Interviewer: The target is the bacterial regulatory protein RecX: MRRLSKNSELSAQLDAQADDGWGDTPELEHGQAPDAPNAHDMALRLLSRREHGAGELARKLQQRGVSREQAHEAIAELAEQGWQSDVRFAEQFARDHAARGDGPLKIRAALQSRGVPEHMLAEALKTLDVDWLLSACAARIKRFGADVPTDAAEQARQQRFLMTRGFSASDARTAVRTNDFNQD

The starting minibinder is: ATQVEIDKFLIELRRATYDIFQAGLYEEAPRLIMKKKRELMKKYGVSEKEALEIAADILEAFAQ

Backbone model:
Amino acid sequence: MRRLSKNSELSAQLDAQADDGWGDTPELEHGQAPDAPNAHDMALRLLSRREHGAGELARKLQQRGVSREQAHEAIAELAEQGWQSDVRFAEQFARDHAARGDGPLKIRAALQSRGVPEHMLAEALKTLDVDWLLSACAARIKRFGADVPTDAAEQARQQRFLMTRGFSASDARTAVRTNDFNQD
Amino acid sequence: ATQVEIDKFLIELRRATYDIFQAGLYEEAPRLIMKKKRELMKKYGVSEKEALEIAADILEAFAQ
Repeated sequence: MRRLSKNSELSAQLDAQADDGWGDTPELEHGQAPDAPNAHDMALRLLSRREHGAGELARKLQQRGVSREQAHEAIAELAEQGWQSDVRFAEQFARDHAARGDGPLKIRAALQSRGVPEHMLAEALKTLDVDWLLSACAARIKRFGADVPTDAAEQARQQRFLMTRGFSASDARTAVRTNDFNQD
Repeated sequence: ATQVEIDKFLIELRRATYDIFQAGLYEEAPRLIMKKKRELMKKYGVSEKEALEIAADILEAFAQ
């Protein structure tokens, strides 16, 4: 039973190997505190490097010695002023991952794990206006080649791959039947 | 410029750059980005030297 820690370590190792461009520079984020006199200015320095969700930004401020209350107050002020935006963070994150061939279910789960509220991640995915079926077809072709599988066992194998990439069961099933869709 | 002003300048410039590319304005992008940069330099009091250093960092980030 205690061997489940091996799965946790493997998952962390795989996440560390996947560079999605949304990680941080360890030397700048962990080795030195920003040269900033208060939580508001610390948060701005972090936001100057990339978009951040409110949850992630609060965690980073607290790791730098800011109280939970002060971190939330600073982030609320910055969000009201438009410097911090969960929606902008979620949209940019989702667009980058969709461009890499991730499906909407995987992107949703990744945003949820980063503390983005459900209504904002739903808005971000809607705003992307991605044809997820076309994206699933592209992911299939990239992994397996352009030939459409005619064998039921191979279709099932390719469907499972697409579902693991975060495509819906419906889109995965349709994507293994054709290379081309006429979208109305 | 103060560090706060530089940080705000950088946020706005990166957002404008991202929005220009997301709109598919690739041919216009150099002109539109330069125009926005000059506007933001005036708004935040960012010097030409500071702006050159910041612009190089942004281009390097997008090359990743």

Designer: All structures and binding changes here are computed predictions, with no measurement to confirm them.

Interviewer: The first mutant pairs Glu12Tyr and Tyr18Gln in the binder's first helix, where Glu12 rests against the target's Trp83 and Tyr18 against its Gln92. Is my colleague right that it binds more poorly?

Designer: Yes, predicted binding is far weaker. Tyr12 still meets Trp83, but Gln18 only grazes Gln92, the binder shifts, and its Asp19 loses a salt bridge to the target's Arg88. Losing the broad ring at 18 may matter, though either replacement could be responsible. The starting sequence remains the working design.

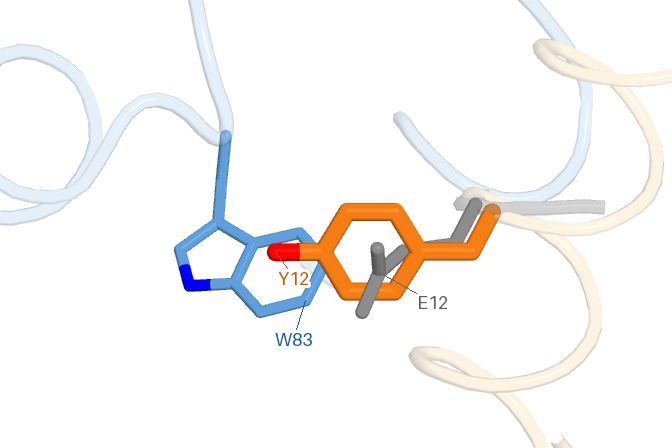
Glu12Tyr beside the target's Trp83, with the old side chain gray, the new one orange and target residues blue. Each close-up shows one of several predicted models, with close polar atoms joined by dashes; the text counts only contacts that most of the models share.

Interviewer: Further along that helix, Gln22 lies against the target's Arg95 and hydrogen-bonds to it. Tell me whether Gln22Asn gains or loses affinity.

Designer: Neither; predicted affinity is about the same. Asn22 keeps both interactions, and the binder's Tyr18 now touches Arg95 too. The shorter amide apparently does the same job, and Gln22 stays.

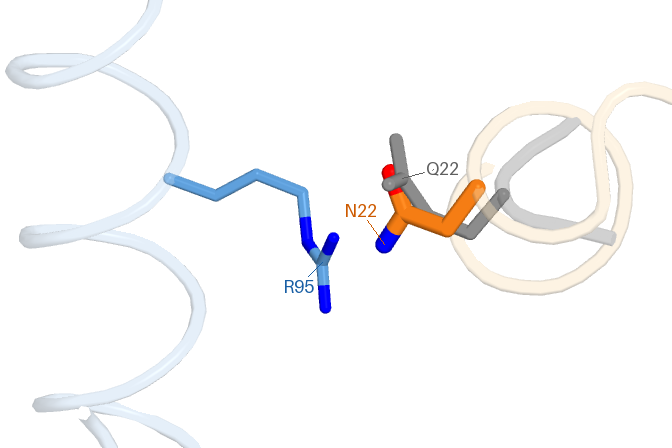
Gln22Asn with the target's Arg95.

Interviewer: Asp7, early in the helix, contacts the target's Leu44, Arg45 and Ser48, forming a salt bridge with Arg45. Is Asp7Asn worth it?

Designer: Not for binding; little change is expected. Asn7 touches the same residues without the salt bridge, and the binder's Gln3 slips off Arg45. The charge pair seems to add little, perhaps because water competes for it. Asp7 stays.

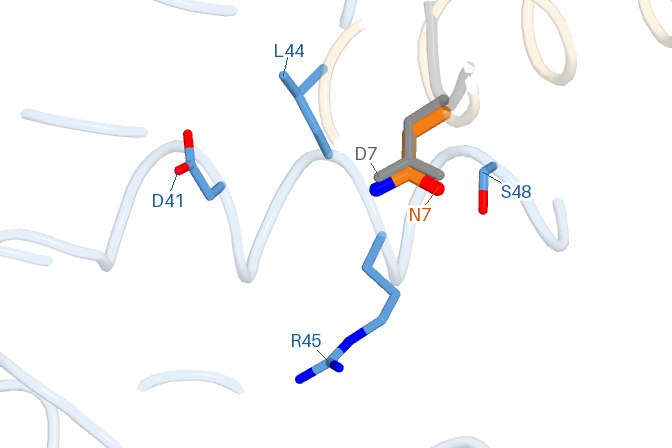
Asp7Asn among the target's Asp41, Leu44, Arg45 and Ser48.

Interviewer: The binder's Ser47 sits in a loop, with no lasting target contact. Determine whether binding rises after Ser47Asp.

Designer: No, it stays roughly flat in the prediction. Asp47 also makes no stable contact, so its charge probably has nothing to act on. The replacement is not kept.

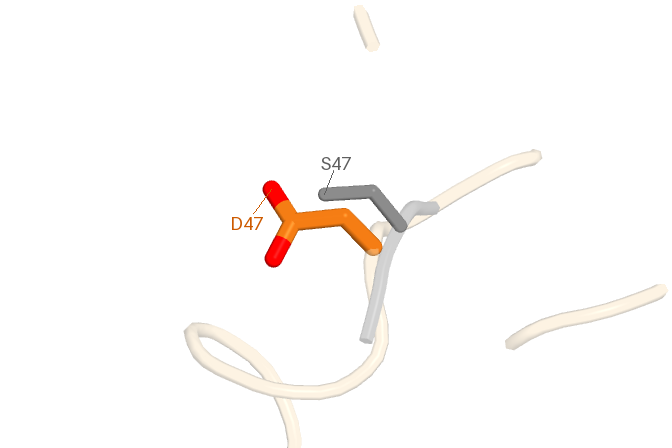
Ser47Asp, with no target residue near enough to draw.

Interviewer: Back to Gln22, the hydrogen-bond partner of the target's Arg95. My colleague thinks Gln22Arg weakens binding. What is your opinion?

Designer: The prediction agrees, so Gln22 stays. The hydrogen bond and packing disappear, Arg22 puts a positive charge near Arg95, and the binder's Asp19 loses its bridge to Arg88. Repulsion is a likely cause, since neutral asparagine is tolerated here.

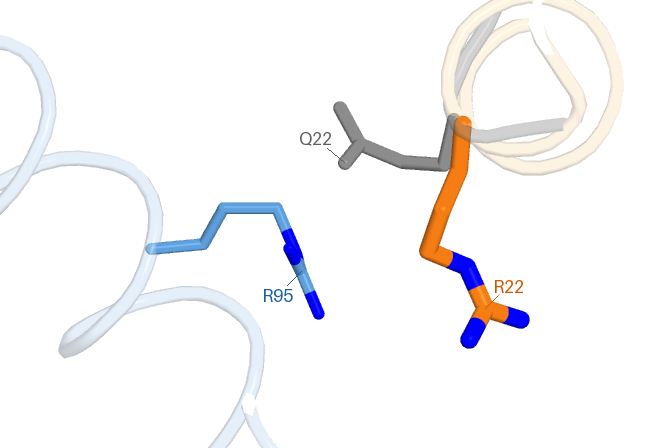
Gln22Arg with the target's Arg95.

Interviewer: Arg14, midway along the first helix, hydrogen-bonds to the backbone of the target's Ser48 and Arg49 and leans on Arg49. Does Arg14Ala gain or lose affinity?

Designer: It loses a great deal of predicted affinity, and is dropped. The mutant has no reliable bound arrangement, so I can't describe new contacts. Arginine can donate hydrogen bonds to backbone carbonyls where a target helix ends, and alanine's methyl group presumably leaves that anchor unmade.

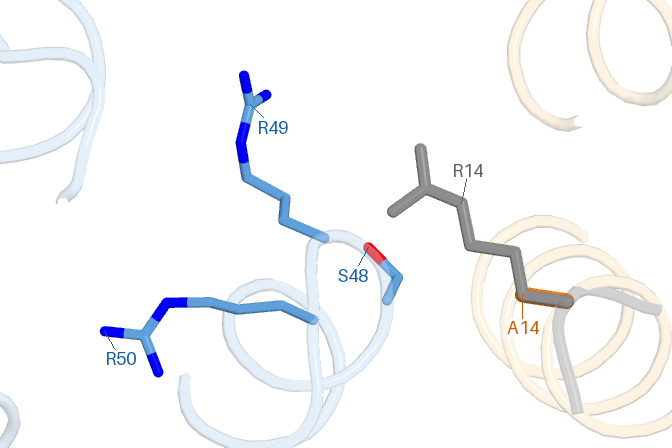
Arg14Ala overlaid on the earlier design's pose, with the target's Ser48, Arg49 and Arg50.

Interviewer: I'm thinking about Leu52Arg in the binder's third helix, where the leucine has no consistent contact with RecX. Worth it?

Designer: Probably, yes. A gain in binding is predicted, and this mutant becomes the working design. Arg52 makes no consistent contact either, so the contacts don't explain the gain.

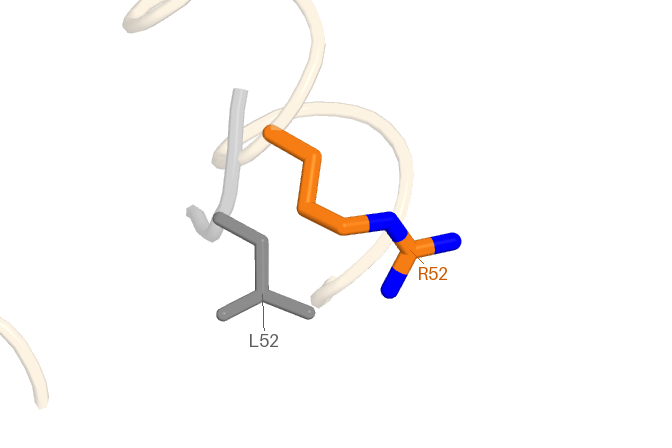
Leu52Arg, with no target residue within drawing range.

Interviewer: Now take Leu10Gln with Met34Glu. Leu10, in the first helix, touches the target's Ser48, while Met34, in the second, has no settled contact. Does binding rise?

Designer: Yes, predicted binding rises, and both replacements join Arg52 in the working design. Gln10 still touches Ser48 and adds a hydrogen bond to its backbone, while Glu34 stays out of contact. An amide can make a bond that leucine cannot, but neither replacement can be credited separately.

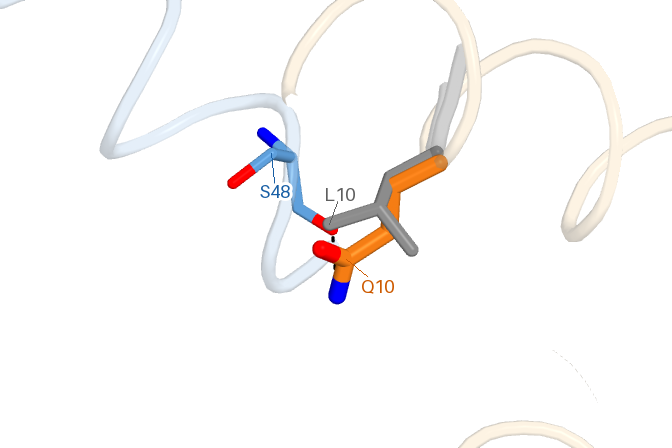
Leu10Gln with the target's Ser48.

Interviewer: The binder's Arg15 forms a salt bridge with the target's Glu51, hydrogen-bonds to the backbone of Gly82 and Trp83, and lies against Arg88 despite their like charges. Does Arg15Ala bind more poorly, as my colleague suspects?

Designer: Yes, far more poorly in the prediction, so Arg15 stays. Ala15 holds no lasting contact, and the binder's Asp19 again loses Arg88. Arginine's reach and charge link two target loops, which probably outweighs any repulsion from Arg88.

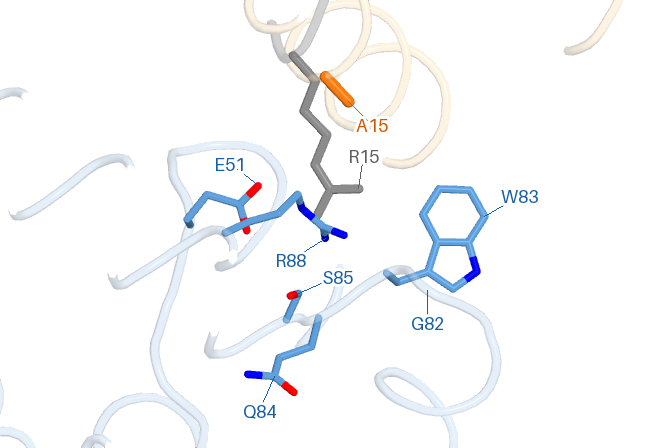
Arg15Ala facing the target's Glu51, Gly82, Trp83 and Arg88.

Interviewer: Another mutant combines Arg15Tyr, at that same site, with Lys8Glu. The binder's Lys8 lies against the target's Leu44 and Trp83. Is affinity gained or lost?

Designer: Predicted affinity falls sharply, with no trustworthy placement on the target, and neither replacement is kept. Tyrosine, like alanine, cannot form the salt bridge to Glu51, so bulk is probably no substitute. The charge reversal at 8 may also contribute.

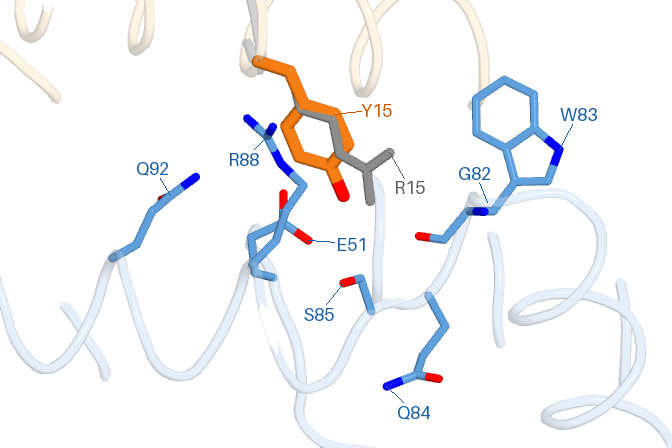
Arg15Tyr overlaid on the earlier design's pose, near the target's Glu51, Gly82, Trp83 and Arg88.

Interviewer: What about Gln10Glu with Tyr44Phe? Gln10 touches the target's Ser48 and bonds to its backbone, and the binder's Tyr44, in the second helix, just brushes the target's Trp83. Worth making?

Designer: Not for binding; about the same is expected, so the working design stands. Glu10 keeps the contact but loses the hydrogen bond, while Phe44 settles against Trp83. The effects could cancel, or both could be small.

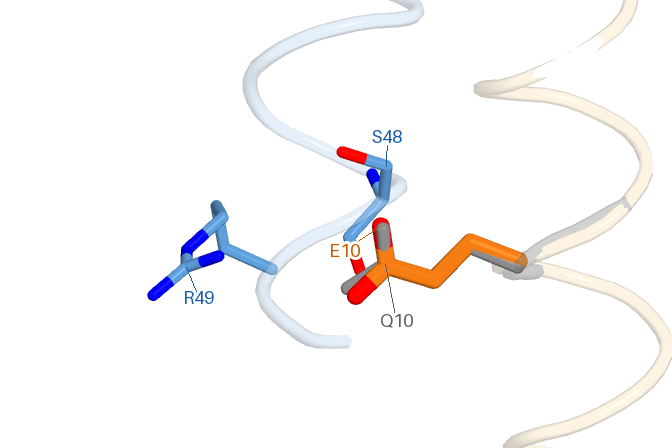
Gln10Glu with the target's Ser48 and Arg49.

Interviewer: Gln3, at the start of the first helix, rests on the target's Arg45. Determine whether binding rises after Gln3Arg.

Designer: No, modelled binding stays about level, and Gln3 remains. Arg3 still rests on Arg45 despite the like charge. At this end of the helix, flexible side chains may have room to turn their charges toward water.

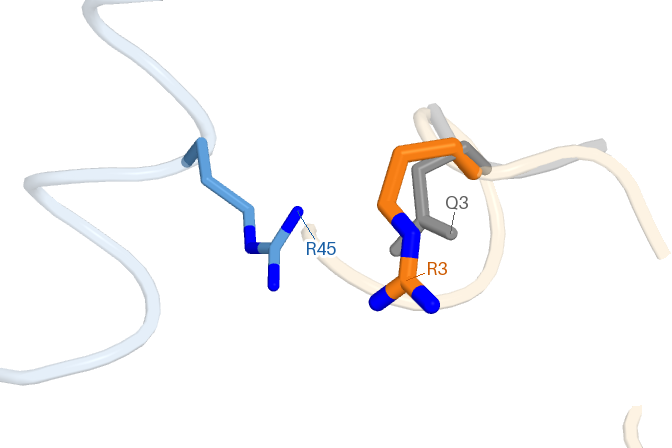
Gln3Arg with the target's Arg45.

Interviewer: My colleague expects weaker binding from Gln10Phe, which replaces the amide bonded to the backbone of the target's Ser48. Do you agree?

Designer: No, predicted binding is comparable, and Gln10 stays. Phe10 touches Ser48 without the hydrogen bond. That suggests the bond is dispensable, and cautions against using it to explain the gain from Leu10Gln with Met34Glu.

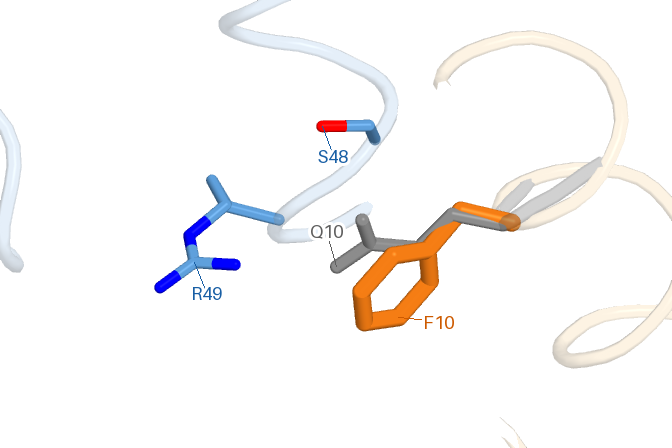
Gln10Phe with the target's Ser48 and Arg49.

Interviewer: The working design's Ile11, in the first helix, nestles among the target's Leu44, Leu47, Ser48 and Trp83. Tell me whether Ile11Val gains or loses affinity.

Designer: Neither, according to the prediction. Valine is one carbon smaller and loses Leu44 but keeps the rest. A branched nonpolar side chain seems to cover this largely hydrophobic patch adequately at either size. Ile11 is retained.

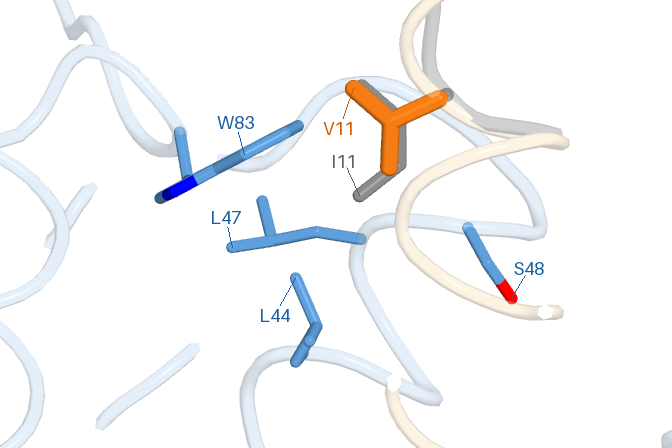
Ile11Val among the target's Leu44, Leu47, Ser48 and Trp83.

Interviewer: Consider the binder's Asp7 again, with its salt bridge to the target's Arg45 and contacts with Leu44 and Ser48. Is Asp7Leu worthwhile?

Designer: Not for binding; no real change is expected, and Asp7 stays. Leu7 touches Leu44 and Arg45 but gives up the bridge and Ser48. The binder's Gln3 and Val4 also lose their respective contacts with Arg45 and Asp41. As with asparagine, this end of the interface appears forgiving.

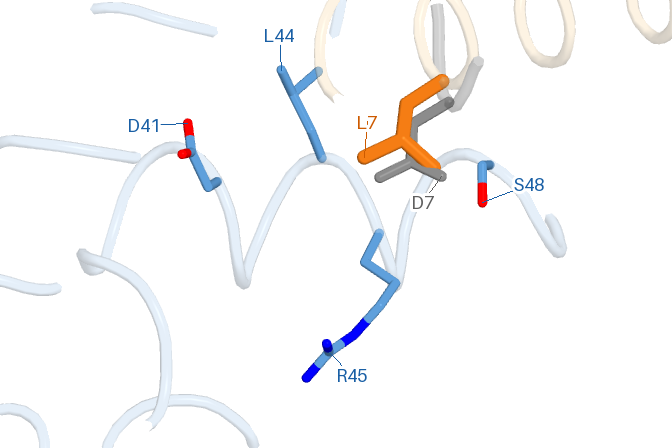
Asp7Leu among the target's Asp41, Leu44, Arg45 and Ser48.

Interviewer: Gln10Asn shortens the side chain that reaches the backbone of the target's Ser48. Does binding rise?

Designer: No, it is predicted to stay about flat, and Gln10 remains. Asn10 touches Ser48 but makes no hydrogen bond, which again suggests that the bond matters little.

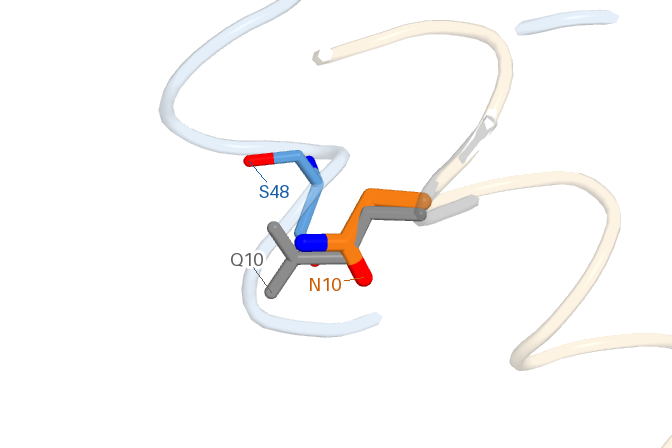
Gln10Asn with the target's Ser48.

Interviewer: Which design is best overall?

Designer: The one carrying Leu10Gln, Met34Glu and Leu52Arg. It is predicted to bind far better than the start, with a confidently modelled interface: ATQVEIDKFQIELRRATYDIFQAGLYEEAPRLIEKKKRELMKKYGVSEKEAREIAADILEAFAQ

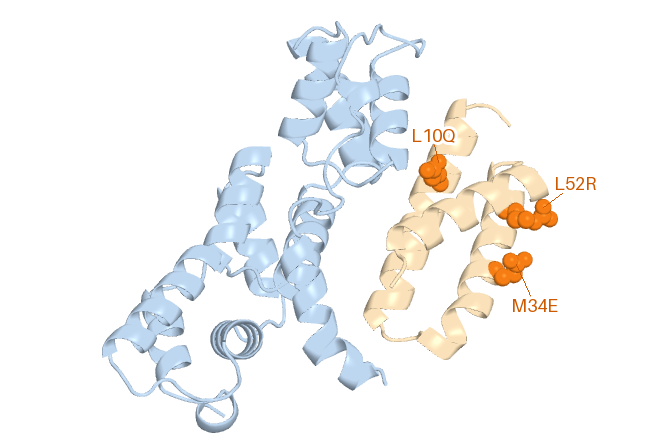
The final complex, with the target pale blue, the binder pale orange and side chains that differ from the start as orange spheres.

Interviewer: What does this target want from a binder?

Designer: The predictions favor a helix anchored by arginines at 14 and 15. In the final design, Arg14 bonds to the backbone of the target's Ser48, while Arg15 engages Glu51 and the backbone of Gly82 and Trp83. Nearby, isoleucine or valine at 11 suits the patch around Leu47 and Trp83, and a neutral amide at 22 suits Arg95.

The binder's Asp19 looks worth preserving, since several poorer mutants lose its bridge to Arg88, though it is never replaced itself. Lys8, Glu12 and Tyr18 change only in pairs, so their individual roles remain uncertain. Positions 3, 7 and 10 tolerate varied chemistry. Away from the interface, the predictions favor Arg52, and Glu34 together with Gln10, for reasons the contacts leave open.

They argue against removing either anchoring arginine, placing a positive charge at 22, or combining Glu12Tyr with Tyr18Gln.